The target is Peptidase E from the Parcubacteria group, possibly a single domain of it.

Target sequence: MKILLTSVAWEKNQEIGREFLNLVGKKPSKIKVSVVSTAEEKDKDWKWVKFTIKELEKIGVSKENVSIFSLNRKIKREELKNVDVIYVCGGNTFVYLDKIRKTGLDKIIKELVKRDKVYFGVSAGSYVACPTIEAATWKHADANTINLKNLTGLALVPFWLKAHFRKEYRSIIEKAAKRTKYPIIALRDNQAVLVNDKKVKIIGPGKKITFNLPNRF

Starting minibinder: SYEELARRYLEAMESGGGLERIFELFAGPEDRELQIELTEAYARMRAAGASEEEIRRELERVAREVERRR

Backbone model:
């Protein structure tokens, strides 16, 4: 399986963009990316979709090979059959999880990952890949405006992830780690978690922040 | 057997520091479905407050179901 989970993609560390290309393993101009967002073209937040396209172009992905899927309609399996990467954007994590379930994208994502297609997550897109989105409920959390009760994620990976890590979060994560058996990985904005078959590593500079894991991680 | 992989998955999750062990168990493309299904089942059962024995039974049931579909 091929999974790359990030805080802010490669905005703070270009190494993450190189790891994205290496994980896909195709010439950048041939890589087909499907970008999943809750924004529609008429929305103010569409600027972040345009920004995502520009960031993909910066690493050599051709704009004509980038498709945008709004989570505001049911998604057919045929629409995603030829992609190399499913790119799940940031936003409100509760809204993302709810819409991924309601559109049927959850089943399609699991099938893509089984077929060795790349899952790339940014912030909310990284949280929804975990067994639970509970880490998105901690300090400076998105509002659960839809009152989502079932916080079970896609469970593509067997660890919890906290994006946007700052030292103020350490005590909250330590309490969660004592309550749960799950490994917990905390990412600074310049770090990512790479899953490539048997290999799991944190990429990027600085100390690796983990809980319920061996220190050598 | 998939049931044996399910038992090893549970041991790795319950022991702490078993993350690399989990990914080593499911090295082949044919085992990715099992890894994903076991991870979902474990998450669901832990959220429900299930005992370790209840989790074990559910993971073994899921493993039999995935193997039957192959």
């Amino acid at each position: 399986m091929k999974i790359l989970l990030t805080s802010v993609a490669w905005e703070k560390n270009q190494e993450i963009g190189r790891e994205f290309l290496n994980l896909v393993g195709k010439k950048p101009s041939k890589i087909k990316v499907s970008v999943v967002s809750t924004a529609e073209e008429k929305d103010k937040d569409w600027k972040w979709v345009k920004f995502t396209i520009k960031e993909l172009e910066k690493i050599g992905v051709s704009k004509e090979n980038v498709s945008i899927f709004s989570l505001n309609r049911k998604i057919k399996r045929e629409e995603l059959k030829n992609v190399d990467v499913i790119y799940v954007c940031g936003g409100n994590t509760f809204v993302y999880l709810d819409k991924i379930r309601k559109t049927g994208l959850d089943k399609i994502i699991k099938e893509l990952v089984k077929r060795d297609k790349v899952y790339f997550g940014v912030s909310a897109g990284s949280y929804v890949a975990c067994p639970t989105i509970e880490a998105a409920t901690w300090k400076h959390a998105d509002a659960n405006t839809i009152n989502l009760k079932n916080l079970t994620g896609l469970a593509l990976v067997p660890f919890w992830l906290k994006a946007h890590f700052r030292k103020e979060y350490r005590s909250i994560i330590e309490k969660a780690a004592k309550r749960t058996k799950y490994p917990i990985i905390a990412l600074r904005d310049n770090q990512a978690v790479l899953v490539n078959d048997k290999k799991v590593k944190i990429i990027g500079p600085g100390k690796k922040i983990t809980f319920n894991l061996p220190n050598r991680f | 057997s998939y049931e044996e992989l399910a038992r090893r998955y549970l041991e790795a999750m319950e022991s702490g520091g078993g993350l690399e062990r989990i990914f080593e168990l499911f090295a082949g493309p044919e085992d990715r479905e099992l890894q994903i299904e076991l991870t979902e089942a474990y998450a669901r059962m832990r959220a429900a407050g299930a005992s370790e024995e209840e989790i074990r039974r559910e993971l073994e049931r899921v493993a039999r179901e995935v193997e039957r579909r192959r």

None of these binders was made or tested, so all structures and binding outcomes are predictions.

## Mutant 1

What is the verdict on G17W, R32W and T39M? Strongly detrimental, as predicted, so the starting design remains the current lead. The binder's Arg32 forms salt bridges with target Asp116 and Asp197, which uncharged tryptophan cannot replace. That may contribute, but the mutant cannot be placed reliably on the target.

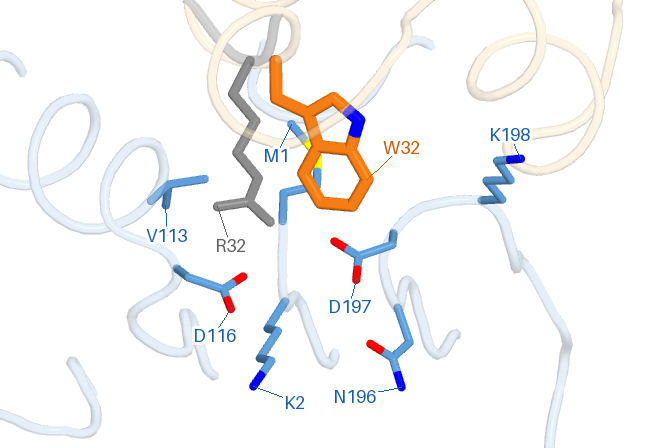
R32W overlaid on the lead's pose near target Asp116 and Asp197, with the old side chain gray, the new one orange and target residues blue. These views use one predicted model apiece and draw its polar contacts as dashes; the text counts only contacts that most of the models share.

## Mutant 2

Relative to the current lead, do A27E, I36R and E40A give a tighter or a looser binder? Neither; predicted affinity is about the same, and the changes are dropped. Binder Ile36 rests against target Met1, Lys110, Val113 and Lys114. Arginine instead meets Ala155 and Lys110, close to the latter's positive charge. Binder positions 27 and 40 only graze the target either way. A new backbone hydrogen bond from binder Phe26 to target Lys198 may offset any repulsion.

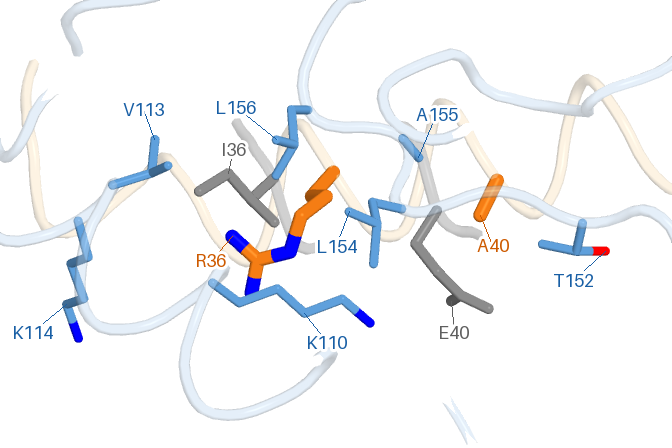
I36R and E40A with target Lys110, Lys114 and Ala155.

## Mutant 3

Is the binder improved by I22V, E33Q and T39V? It appears not; predicted binding worsens sharply. Binder Ile22 and Thr39 both touch target Pro158, while binder Glu33 pairs with target Lys114. Glutamine gives up that charge pairing, though without a dependable model of the complex the cause stays open.

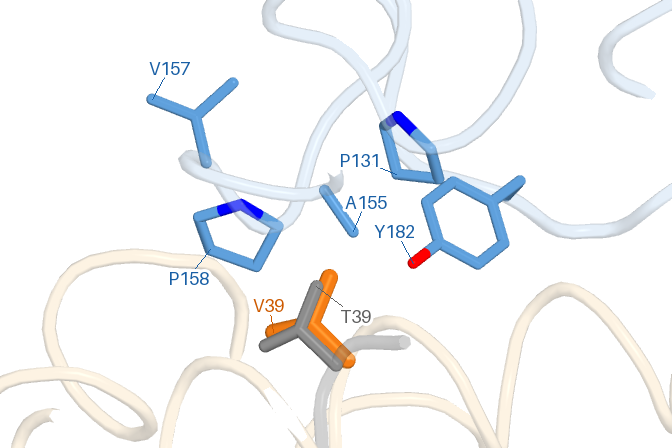
T39V with target Pro131, Ala155 and Pro158.

## Mutant 4

Are F23L, E30D, I36R and A43D likely to make the binder stickier? No, it is predicted to be far less sticky, with no clear binding position. Binder Phe23 lies against target Pro158, Val195, Lys198 and Val200, a patch leucine may fill less well. Aspartate at binder position 43 would also bring charge beside the target's nonpolar Pro131.

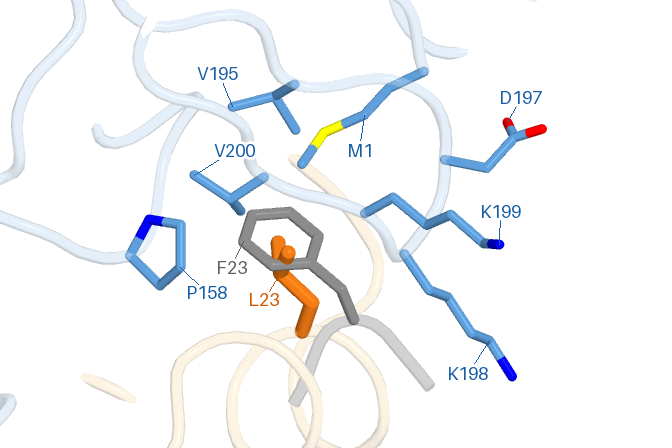
F23L with target Pro158, Val195 and Val200.

## Mutant 5

What is the verdict on I22L, E40P, Y42L and R46W? The prediction is heavily detrimental. The new contacts are uncertain, but the binder loses the Tyr42 ring that leans on target Tyr182. Proline, which lacks a backbone hydrogen-bond donor, may also distort the binder's third helix, home to much of the interface.

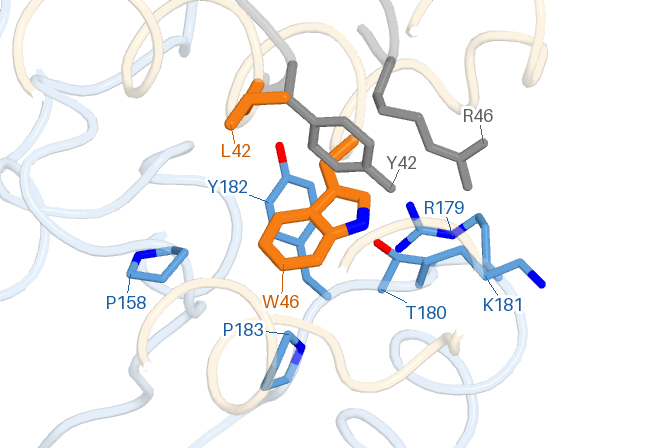
R46W and Y42L overlaid on the lead's pose near target Lys181 and Tyr182.

## Mutant 6

Do M13L, G17M and A43Q make a tighter or a looser binder than the current lead? Much looser, by prediction. Binder Met13 nestles against target Pro158 and Tyr182, while the small Gly17 and Ala43 sit by target Asn212 and Pro131, respectively. Long side chains might crowd those spots, although no trustworthy structure confirms it.

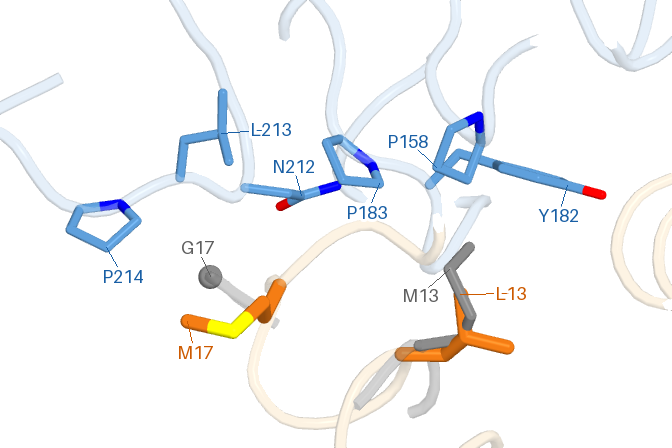
G17M and M13L overlaid on the lead's pose near target Pro158, Tyr182 and Asn212.

## Mutant 7

Is the binder improved by F23W, R32E and E33D? It appears not; computed binding is far worse, and the docking is unresolved. Glutamate at binder position 32 would face target Asp116 and Asp197, plausibly turning attraction into repulsion. The binder's larger ring at 23 and shorter acid at 33 could add to the cost.

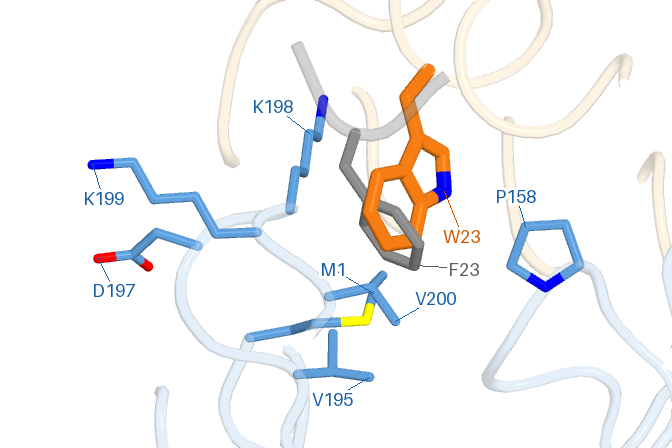
F23W with target Pro158, Val195 and Lys198.

## Mutant 8

Are I36R, A43F and R46S likely to make the binder stickier? No, it is expected to be much less sticky. Binder Phe43 extends alanine's reach to target Pro158 and Trp160, and binder Ser46 hydrogen-bonds to target Tyr182. Binder Arg36 again approaches target Lys110, but that was tolerated in mutant 2. The contacts do not readily explain so large a loss.

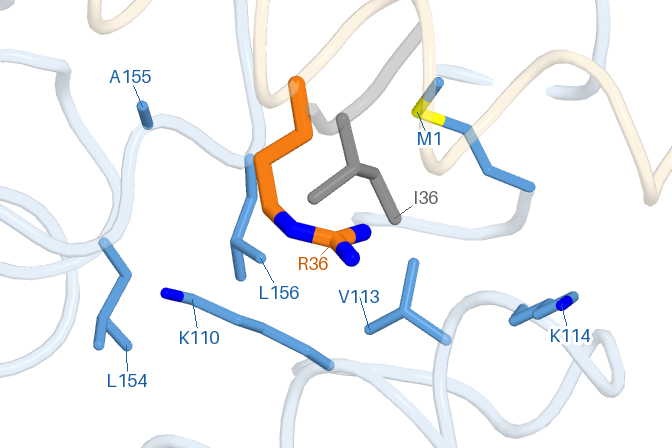
I36R with target Lys110, Lys114 and Ala155.

## Mutant 9

What is the verdict on F23E, I36T and A43E? Severely detrimental in the prediction. No reliable arrangement emerges, but all three changes put polar or charged groups where the binder had nonpolar contacts. Burying glutamate against target Val195 and Val200 would probably be costly, since the charge must shed its water.

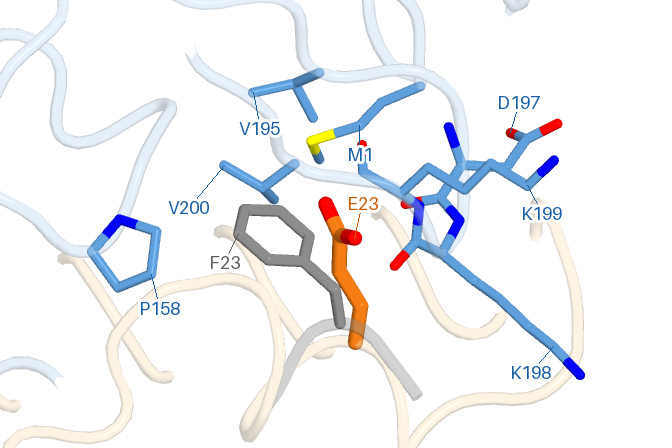
F23E overlaid on the lead's pose near target Pro158, Val195 and Val200.

## Mutant 10

Is the mutant with F23M, P29V, R32W and E40K tighter or looser than the current lead? Far looser, as modelled, and its placement is uncertain. Binder Pro29 and Glu40 only skim the target, so the likelier causes are losing the Phe23 ring and the Arg32 salt bridges.

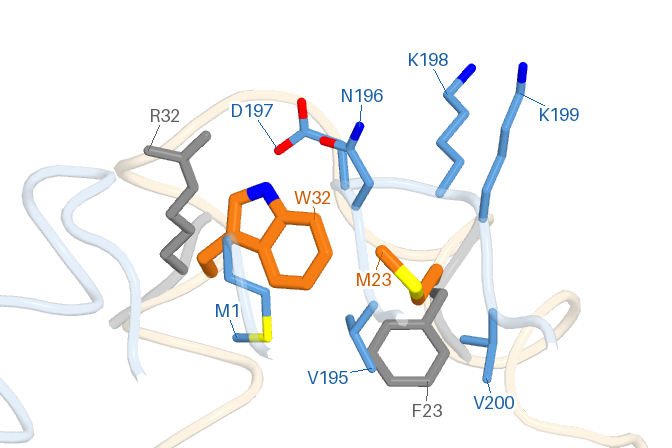
R32W and F23M overlaid on the lead's pose near target Met1, Val195 and Asp197.

## Mutant 11

Is the binder improved by L19M, P29I and R46P? It appears not; predicted binding falls steeply. Binder Met19 keeps leucine's contacts with target Phe159, Leu213 and Phe217 but trades Pro158 for Pro183 and Ile185. Binder positions 29 and 46 lose their faint contacts. Proline may disturb the third helix, as binder Ile36 also leaves target Met1 and binder Thr39 leaves target Pro158.

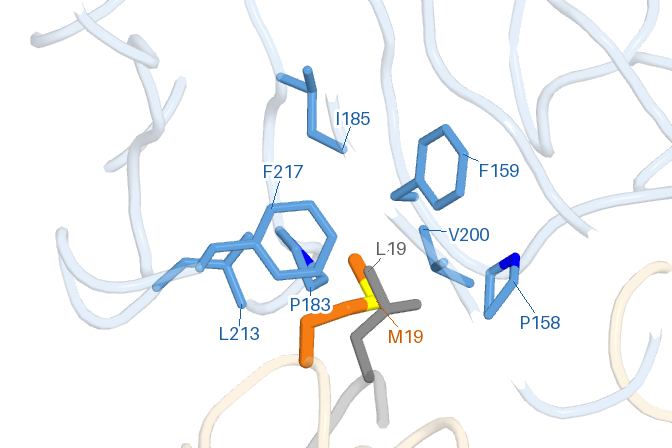
L19M with target Phe159, Pro183, Ile185 and Phe217.

## Mutant 12

Are Y9V, G17W, P29D and R32Y likely to make the binder stickier? No, the prediction is far less sticky. As in mutant 1, the binder gains a bulky loop residue and loses the charge that pairs with target Asp116 and Asp197. Either could matter; the modelled complex is too uncertain to say.

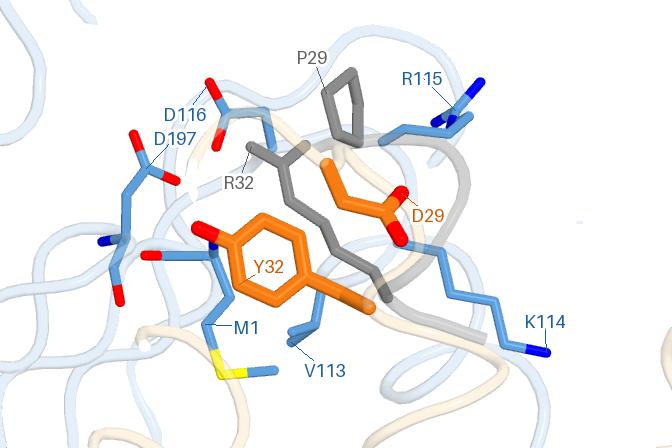
R32Y and P29D overlaid on the lead's pose near target Lys114, Asp116 and Asp197.

## Mutant 13

What is the verdict on M13I, E14D, F23Y and A43G? Detrimental, the prediction says. Binder Tyr23 keeps phenylalanine's partners but brings a hydroxyl to a largely nonpolar patch. Binder Gly43 retains the backbone hydrogen bond to target Tyr182 while losing Pro131, and binder Ile13 swaps target Pro158 for Lys181. Binder position 14 stays peripheral. Poorer nonpolar packing is a plausible explanation.

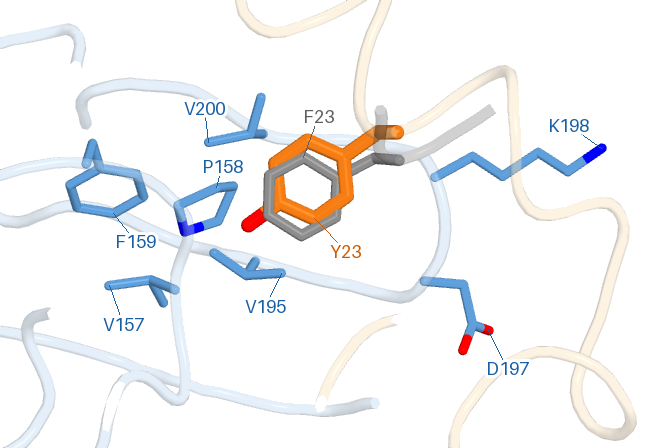
F23Y with target Pro158, Val195 and Val200.

## Mutant 14

Relative to the current lead, do G17A, E40A, A47E and E52P tighten or loosen binding? They are predicted to tighten it greatly, and all four are carried forward in the new lead.

Binder Ala17 gives up glycine's backbone hydrogen bond to target Asn212 and just brushes Pro214. Binder Ala40 stays marginal, and Pro52 has no lasting target contact. Binder Glu47 reaches target Thr132, which alanine did not, though it nears the like-charged Glu134. Elsewhere, binder Phe26 gains a backbone hydrogen bond to target Lys198, and binder Met13 and Leu19 shift onto target Trp160 and Pro183, respectively. The interface may settle more favorably, but these mixed contacts single out no one change.

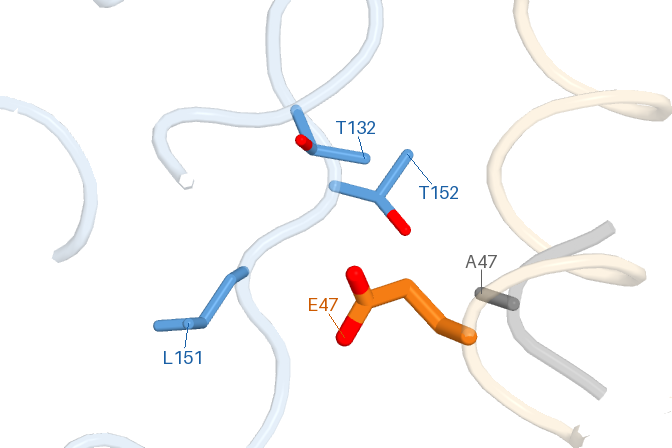
A47E with target Thr132, Leu151 and Thr152.

## Mutant 15

Is the binder improved by E14W, F26W, I36V and A43L? It appears not; modelled binding is much weaker than the current lead's. There, binder Ile36 touches target Met1, Lys110 and Leu156, and binder Ala43 sits on target Pro131. Leucine or the tryptophans might crowd the interface, but their contacts cannot be established.

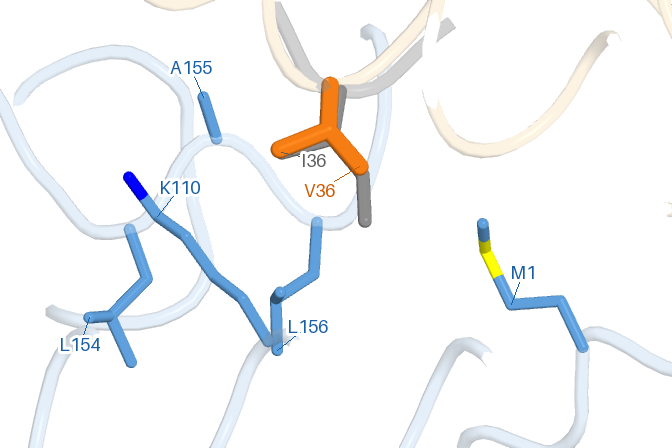
I36V overlaid on the lead's pose near target Met1, Lys110 and Leu156.

## Mutant 16

Are Y9M, F23E and Y42N likely to make the binder stickier? No, it is computed to be far less sticky, with no settled fit. In the current lead, Phe23 covers target Pro158, Lys198 and Val200, and binder Tyr42 meets target Trp160 and Tyr182. Smaller, polar replacements probably sacrifice both patches, whereas binder Tyr9 has little contact to lose.

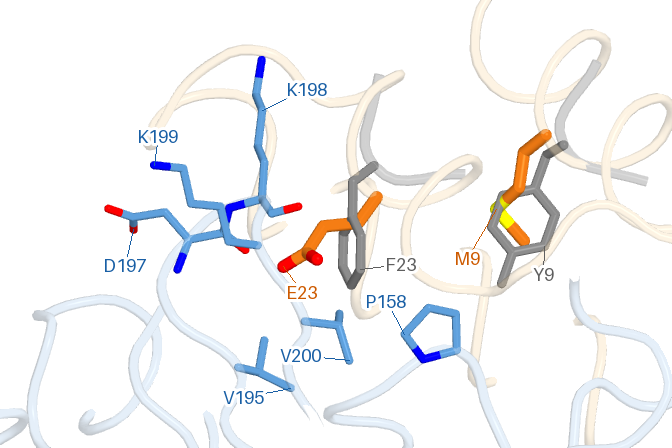
F23E and Y9M overlaid on the lead's pose near target Pro158, Lys198 and Val200.

## Mutant 17

What is the verdict on I22V, G28R and Q35M? Beneficial, by prediction, and all three join the current lead. Binder Met35 settles against target Met1, which glutamine only grazed. Binder Val22 still touches target Pro158, and binder Arg28, like the glycine before it, has no stable partner on the target. Binder Met13 and Leu19 regain target Tyr182 and Pro158, respectively, while binder Phe26 loses its hydrogen bond. Added nonpolar contact at position 35 may help, though it is not tested alone. I22V also appears in mutant 3, so a change from a losing set can belong to a winning one.

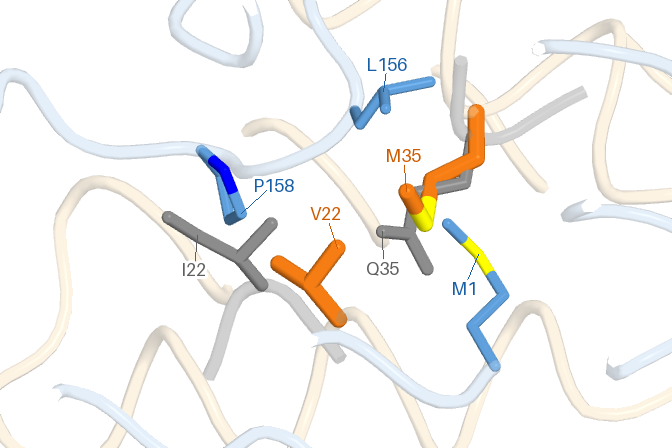
Q35M and I22V with target Met1, Leu156 and Pro158.

## What the target wants

The best design is mutant 17, predicted to bind far better than the start. It carries G17A, I22V, G28R, Q35M, E40A, A47E and E52P.

Final sequence: SYEELARRYLEAMESGAGLERVFELFARPEDRELMIELTAAYARMREAGASPEEIRRELERVAREVERRR

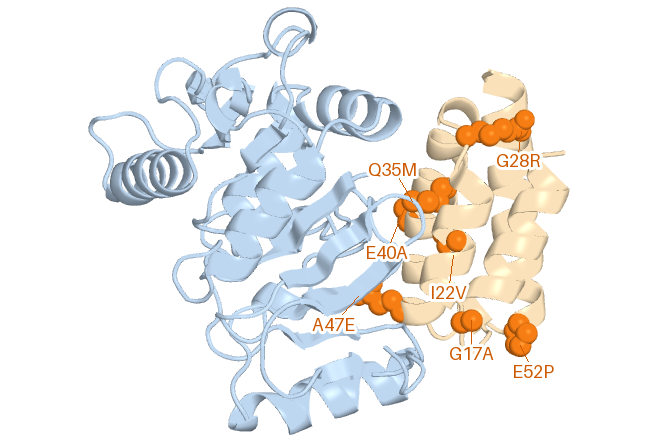
The final complex, with the target pale blue, the binder pale orange and side chains that differ from the start as orange spheres.

The predictions favor a largely nonpolar face around target Pro158, supplied by binder Met13, Leu19, Val22, Phe23 and Thr39. Phenylalanine is preferred at 23, where it also covers target Val195 and Val200. Beside target Pro131 and Tyr182, they favor a small alanine at binder position 43, next to an aromatic Tyr42. Nonpolar binder Met35 and Ile36 extend the interface to target Met1 and Ala155, although arginine at 36 is tolerated in one combination. Charge is favored where it has a partner: binder Arg32 with target Asp116, and binder Glu33 with target Lys114.

The predictions argue against replacing binder Phe23, Arg32 or Ala43, putting a bulky residue at 17, or placing proline at 40 or 46 in the third helix. Because every mutant combines several changes, each of these preferences is an inference.